A minibinder against the PgbA N-terminal domain

The starting design was a helical minibinder of 80 residues, set against a plasminogen-binding protein PgbA N-terminal domain-containing protein from a hydrothermal vent metagenome.

Target: MRNILFISLLSYFFTSSLMAGFYPSSQTSEVKSFNGNKITLTKPFSHKGMSGIVIHNFGSELQGISNYIIYEGGHNAITVGFEPIVHQELPAVKPKVRVKDKIIGGYLYNNILLLAPDADTYKKITSSAQKNWIHPDLYAMFLSKIGNQIPTKFNLLKFASEYQVGLIYIVEKGKGVLYDPISARYISSTKLSGLPSKGQFPFYMRLGKIDSGWFSRDAKGTYYNTVGNLR

Starting design: MKRLVEAFEKVFKAARELKKNGKYDKFEALAESSRKDIIDAVKKDNPDMSEDEVIDLLYSLIKIYRNQEKEIVDALEKSS

This is the structural model for those sequences.
Amino acid sequence: MRNILFISLLSYFFTSSLMAGFYPSSQTSEVKSFNGNKITLTKPFSHKGMSGIVIHNFGSELQGISNYIIYEGGHNAITVGFEPIVHQELPAVKPKVRVKDKIIGGYLYNNILLLAPDADTYKKITSSAQKNWIHPDLYAMFLSKIGNQIPTKFNLLKFASEYQVGLIYIVEKGKGVLYDPISARYISSTKLSGLPSKGQFPFYMRLGKIDSGWFSRDAKGTYYNTVGNLR
Amino acid sequence: MKRLVEAFEKVFKAARELKKNGKYDKFEALAESSRKDIIDAVKKDNPDMSEDEVIDLLYSLIKIYRNQEKEIVDALEKSS
Repeated sequence: MRNILFISLLSYFFTSSLMAGFYPSSQTSEVKSFNGNKITLTKPFSHKGMSGIVIHNFGSELQGISNYIIYEGGHNAITVGFEPIVHQELPAVKPKVRVKDKIIGGYLYNNILLLAPDADTYKKITSSAQKNWIHPDLYAMFLSKIGNQIPTKFNLLKFASEYQVGLIYIVEKGKGVLYDPISARYISSTKLSGLPSKGQFPFYMRLGKIDSGWFSRDAKGTYYNTVGNLR
Repeated sequence: MKRLVEAFEKVFKAARELKKNGKYDKFEALAESSRKDIIDAVKKDNPDMSEDEVIDLLYSLIKIYRNQEKEIVDALEKSS
């Protein structure tokens, strides 16, 4: 009797541990040195391709984002030449990156858009991890507003900028992947089983067909080709 | 989808104004006052969505706007 309960609990713990390594958390470092657009970090981040922000401290209480960065592995990062997300609570500032500036990698990584092939897959993934899951209906409405019908790297970045989304979870054939829309990098992967052979085009949503409105004919395609073409 | 996008854009504009003015205590009232118009607009184009699904969508949108900037504020507090 007691041994059967222990086996069930152990299986549960192992499943939870495997999922924990797939999602990077928010992480901190500092600027050790810089040369042009290259930054040396005091500490590495956990996942190559993670985006982050460099925070400049002007004094006791004034702070601002001096730059966005992409983590390249080891102690290396590069600066991004644009402001992908505008924050009211932390304005972008003009001073360049400075030594000892704080760096926060993955600061929006709790905010995840899920692109899934069907409702069952959506439910399984969103119930397996506690995140601020952004429903694809919102992304579908956004696409309709801007006259688009399918995911692209460009409209994913624009969506992320407007809704402060840190990650796009994309279900591909046999796996789930995390895409950072700021860095345009695939930063993590996990195997998935029980996926449907086909999915809803362009992705699972409860809303009707995305209407581009003005200038285009209806797009055609399949779910897996649509998300695969993002690569 | 035109009607539902228009209906949500009205809520979206109101939510942005509440956020801009720091009126975080007003987001629940905005969601409540928007329920009827959103249900009507969504179900016209999406008759198979249940009322519960439509309300879930509305409140998820409001939650996103209410929580904007929270991550950056929290990150600044932890990095201090």

The binder's first helix presented L4, V5 and F8 to target M141, and its E9 paired with target K145. Its third helix ran from target R206, past L138 and Y163, to a hydrophobic patch around L90 and Y107. All structures and changes in binding described here were computed, and none was checked by experiment.

1. The model suggested that F8I with E53K left affinity far lower than before. Binder F8 had rested on target M141, and binder E53 against target R206. The mutant could not be placed reliably, but a smaller side chain on the methionine and a positive charge beside the arginine were both plausible liabilities.

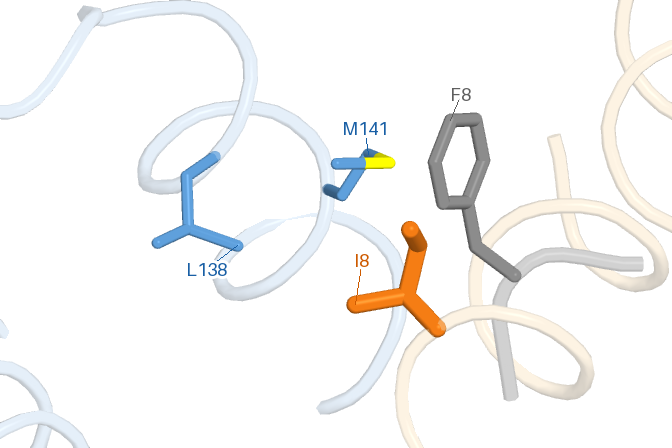
F8I near target L138 and M141, with the old side chain gray, the new one orange and target residues blue. Dashes in these pictures mark polar contacts in a single prediction; the text goes by what most predictions agree on, which may be fewer bonds.

2. The K20G, E71G mutant was predicted to perform worse than the running best. Binder K20 had only grazed target Q88, whereas E71 had touched target L108 and hydrogen-bonded to N111. Neither glycine kept a contact, and the salt bridge from binder D56 to target R206 also went. Glycine may have loosened both helices.

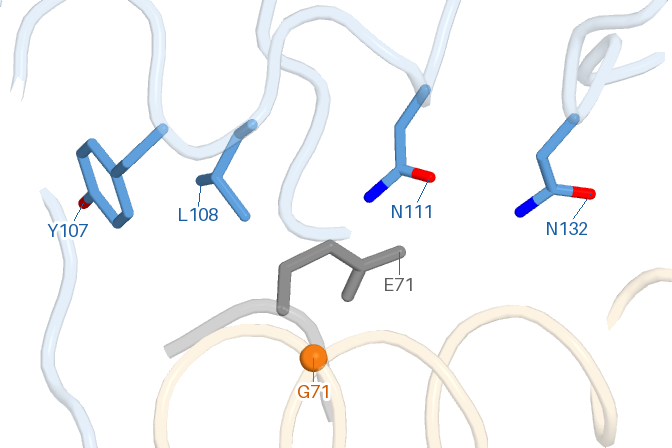
E71G with target Y107, L108, N111 and N132.

3. Compared with the running best, the binder carrying V5M, N46Y and E69N showed a large predicted loss of affinity. Binder V5 had touched target M141, N46 had touched L207, and E69 had hydrogen-bonded to H87, Q164 and the backbone of Q88 and E89. Shortening E69 could have broken that network, but no dependable pose emerged and the substitutions could not be separated.

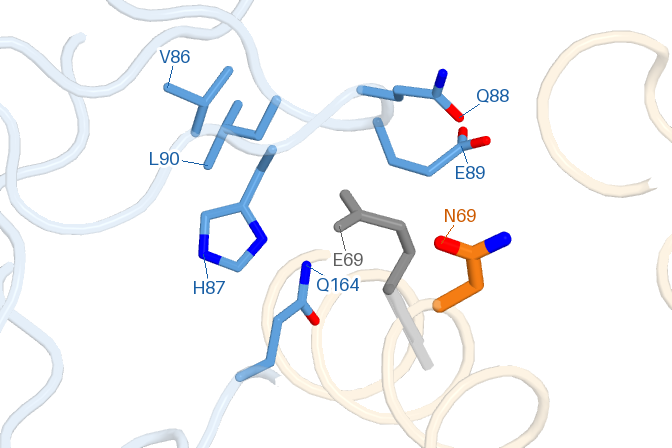
E69N laid onto the earlier design's pose, with target H87, Q88, E89 and Q164.

4. E9K with K20L left modelled affinity much lower than before, and the binding mode uncertain. Binder K20 had been peripheral, so the likelier cause was E9K, which replaced the salt bridge to target K145 with a pairing of like charges.

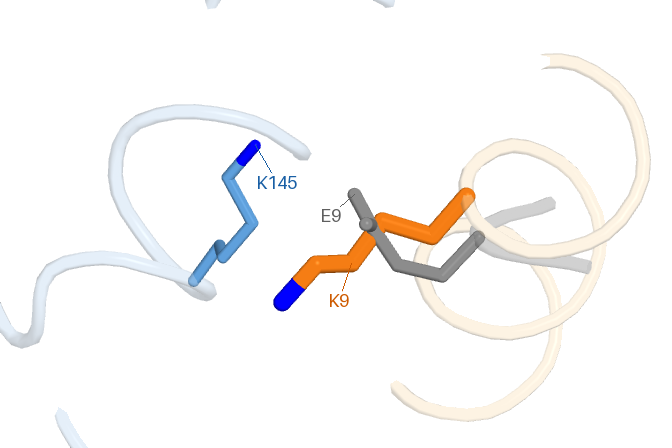
E9K laid onto the earlier design's pose, with target K145.

5. The L57E, E69V mutant fared far worse than the running best in the prediction, with no settled pose. Binder L57 had lain against target D137 and M141, so glutamate brought an acid near an acid. Valine at 69 could not supply the old side-chain hydrogen bonds. Either might have mattered.

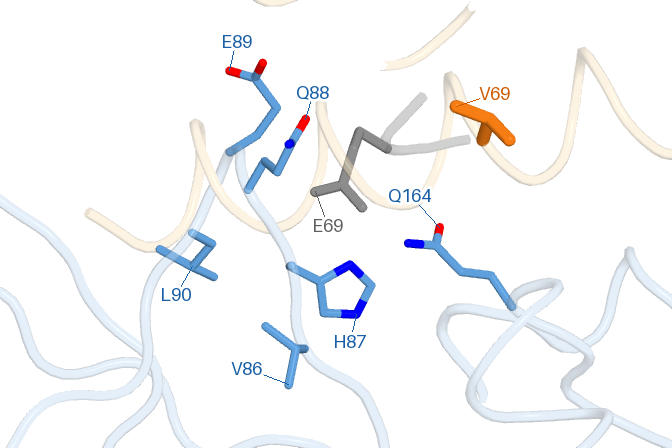
E69V laid onto the earlier design's pose, with target H87, Q88, E89 and Q164.

6. The binder carrying L57F and A75G showed a steep drop in computed affinity and could not be docked convincingly. Phenylalanine may have crowded target D137 and M141, while glycine removed the methyl group that had touched target I104 and perhaps weakened the helix.

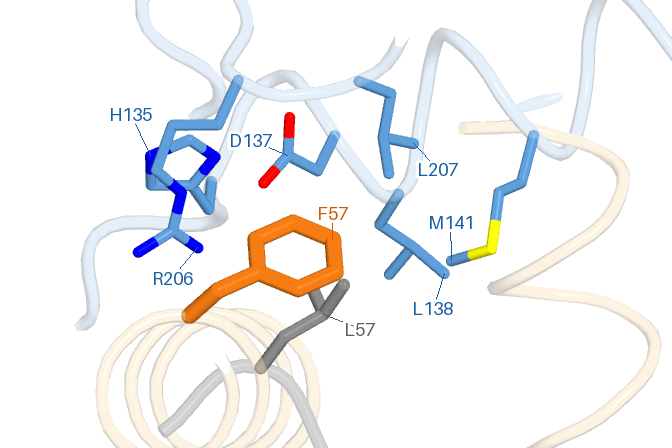
L57F laid onto the earlier design's pose, with target D137, M141 and R206.

7. The model suggested that L4M, L57V and E71K together lowered affinity sharply. The substitutions altered the binder's contacts with target M141 and L207, with D137 and M141, and with L108 and N111, respectively. Valine suits a helix less well than leucine, but without a trustworthy pose the cause stayed open.

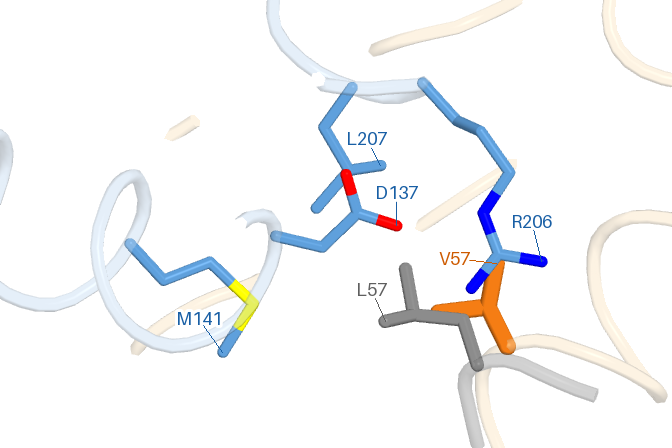
L57V with target D137, M141, R206 and L207.

8. The E9Q, I72A mutant was expected to perform far worse than the running best, and its placement was unresolved. Glutamine removed the charge that had paired with target K145. Alanine probably left a gap where binder I72 had nestled among target H87, L90 and Y107.

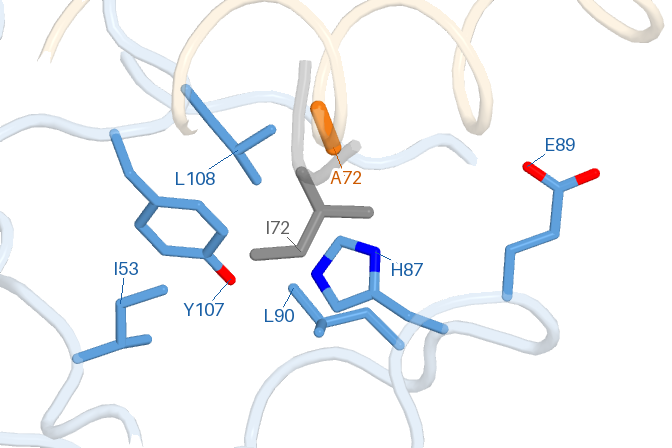
I72A with target H87, L90 and Y107.

9. The binder carrying L57R and L61M showed a large predicted loss of affinity, again without a credible pose. Arginine might have paired with target D137, but it also brought bulk and positive charge near R206. Methionine replaced the leucine on target L138 with a more flexible chain. The starting design remained the running best.

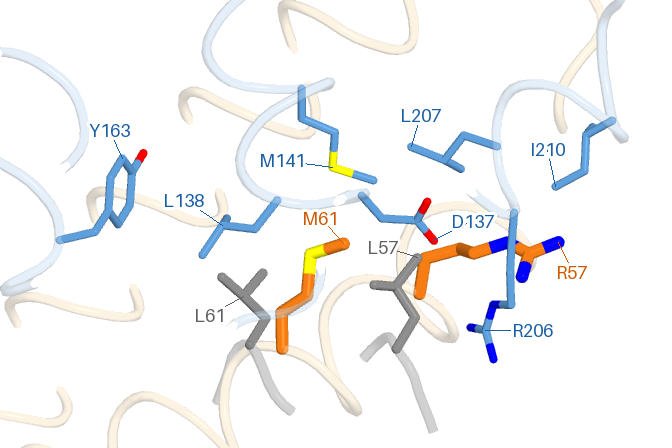
L57R and L61M with target D137, L138, M141 and R206.

10. The model suggested that S60N with K63S left affinity higher than before. Neither binder position had held a steady contact. Now N60 hydrogen-bonded to the backbone of target W133 and H135, and S63 to target N132, suggesting that compact polar groups suited this strand. The pose shifted, bringing binder F8 onto target L138 and L61 onto Y163, at the cost of the D56 salt bridge and the bond from E69 to target H87. Both substitutions were carried forward.

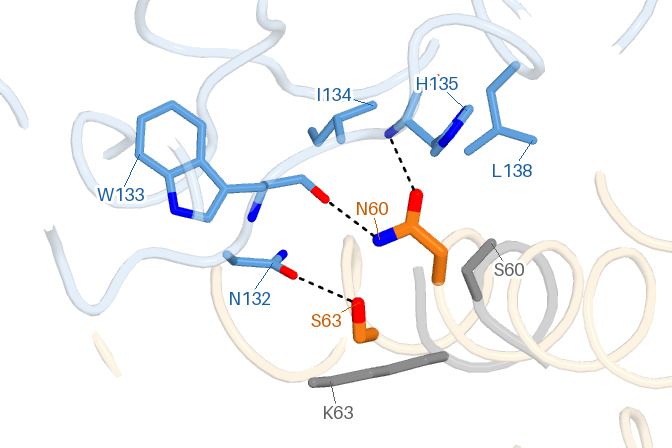
S60N and K63S with target N132, W133 and H135.

11. The K19A, L57D, Q68V mutant outperformed the running best in the prediction. Binder D57 gave up the leucine's contacts with target H135, L138 and M141 and sat near the like charge of D137, but it formed a salt bridge with R206, as D56 did once more. That pairing probably outweighed the repulsion. Glutamate at 57 had been tried with a different partner substitution and before the pose shifted, so it was no direct comparison. Binder V68 still touched target L108 and Q164 but lost the hydrogen bond to Q164, and K19A removed only glancing contacts. All three were kept.

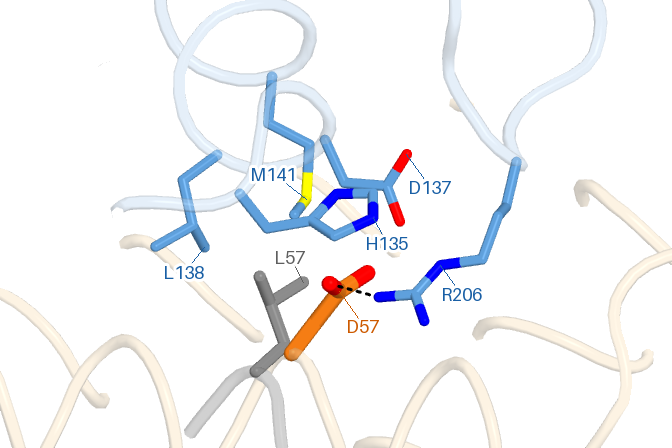
L57D with target H135, D137, L138, M141 and R206.

12. Compared with the running best, the binder carrying G22L, Y24L and L76S showed a large loss of computed affinity. Binder L76 had leaned on target L90, whereas serine only brushed I55 and I104, so lost hydrophobic contact was a reasonable explanation. Neither new leucine engaged the target, though either could have disturbed the binder's fold.

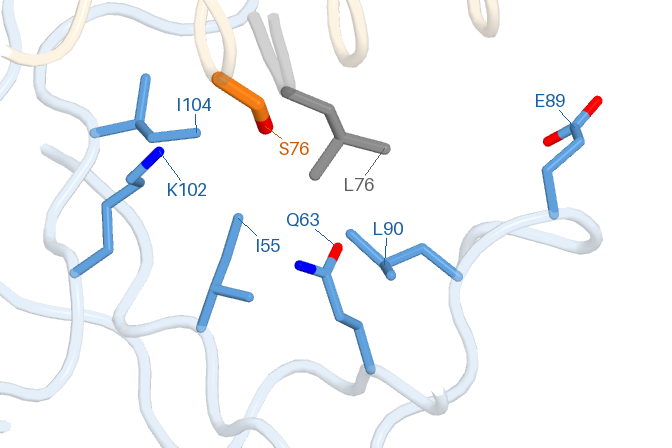
L76S with target I55, L90 and I104.

13. Y24A with D57H left modelled affinity far lower than before. Binder H57 touched target H135 and hydrogen-bonded to D137, but the salt bridges from 56 and 57 to R206 disappeared, and one from binder E53 apparently did not compensate. Binder N60 and L61 also left target L138. Y24 had made no steady target contact, but it may have supported the fold.

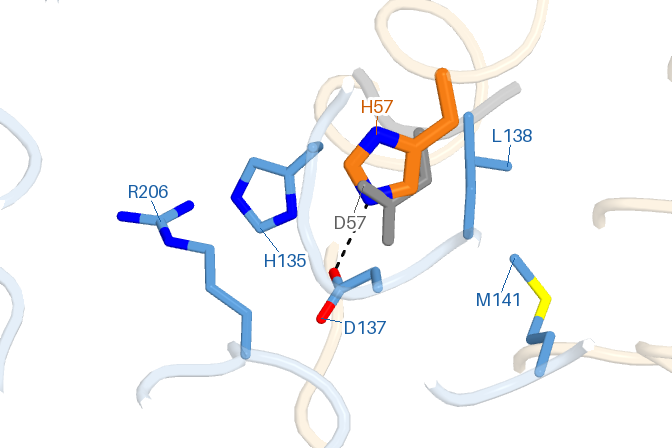
D57H with target H135, D137, L138 and R206.

14. The N60W, L76V mutant was predicted to do far worse than the running best. Binder W60 touched target H135 but lost the backbone hydrogen bonds and the contact with L138. V76 still reached target L90, which made the loss at 60 the likelier cause.

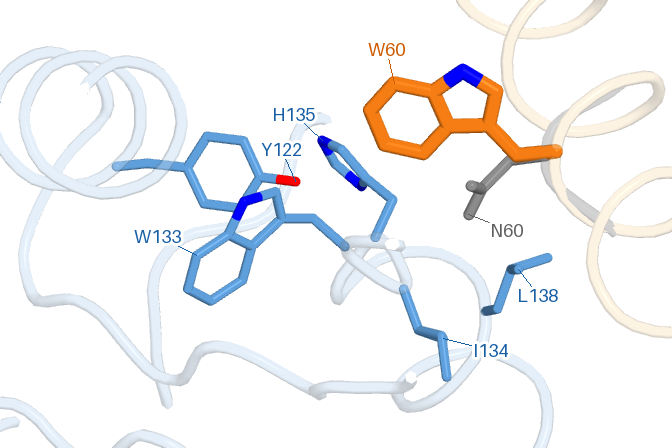
N60W with target W133, I134, H135 and L138.

15. The binder carrying E69R and E71A showed a predicted gain in affinity. By now binder E69 had lost its original hydrogen bonds and sat beside the like charge of target E89. Arginine only skimmed E89, so relief of repulsion seemed likelier than a new attraction. Binder A71 gave up a hydrogen bond to target N110 and lay lightly by Y107 and L108. Elsewhere, binder Y24 gained a hydrogen bond to target E89, and K20 settled against Q88. Both substitutions were carried forward.

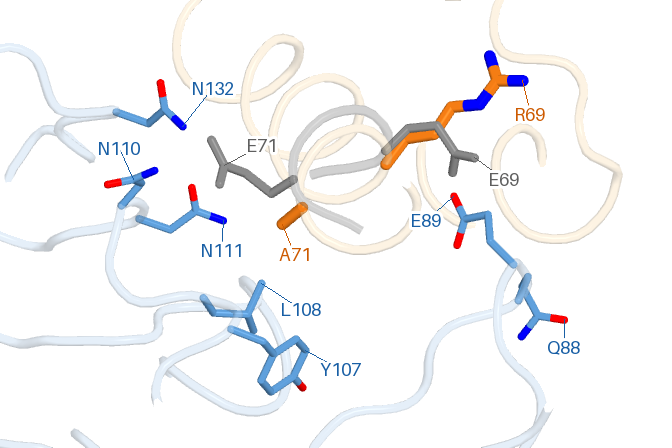
E69R and E71A with target E89, Y107, L108 and N110.

16. The model suggested that F8H with A75L left affinity lower than before. The more polar binder H8 kept target M141 but lost L138. Binder L75 made firmer contact with target I104 and Y107, yet neighbouring L76 came off L90 and K78 lost its hydrogen bond to S26, as though the extra bulk had displaced the helix end.

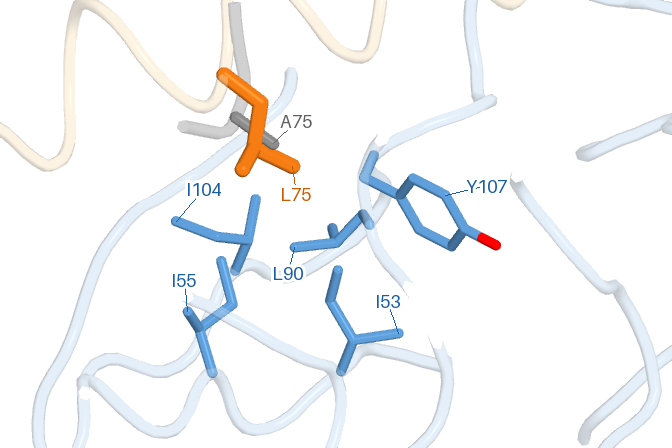
A75L with target I55, L90, I104 and Y107.

The best design overall was mutant 15, carrying K19A, L57D, S60N, K63S, Q68V, E69R and E71A. It was predicted to bind far better than the start, with a confidently modelled interface.

Final design: MKRLVEAFEKVFKAARELAKNGKYDKFEALAESSRKDIIDAVKKDNPDMSEDEVIDDLYNLISIYRNVRKAIVDALEKSS

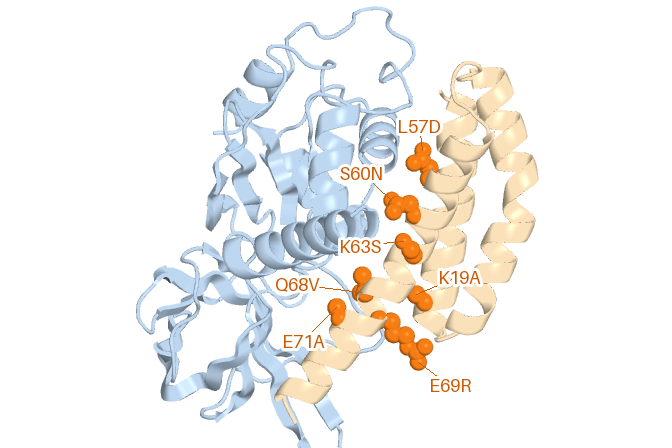
The final complex, with the target pale blue, the binder pale orange and side chains differing from the start as orange spheres.

Every mutant combined substitutions, so preferences at single positions remain inferences. The predictions favored hydrophobic binder residues at 4, 5, 8, 12, 61 and 64 over target I134, L138, M141 and Y163, with I72 and L76 covering the patch around L90. Around that core they favored an acid at binder 9 for target K145, aspartates at 56 and 57 for R206, and asparagine at 60 for the backbone of W133 and H135. In the shifted pose, they preferred arginine at 69 and alanine at 71 to the original glutamates. They argued against glycine in the helices, bulky side chains at 57, 60 or 75, and smaller or more polar ones at 8, 72 or 76.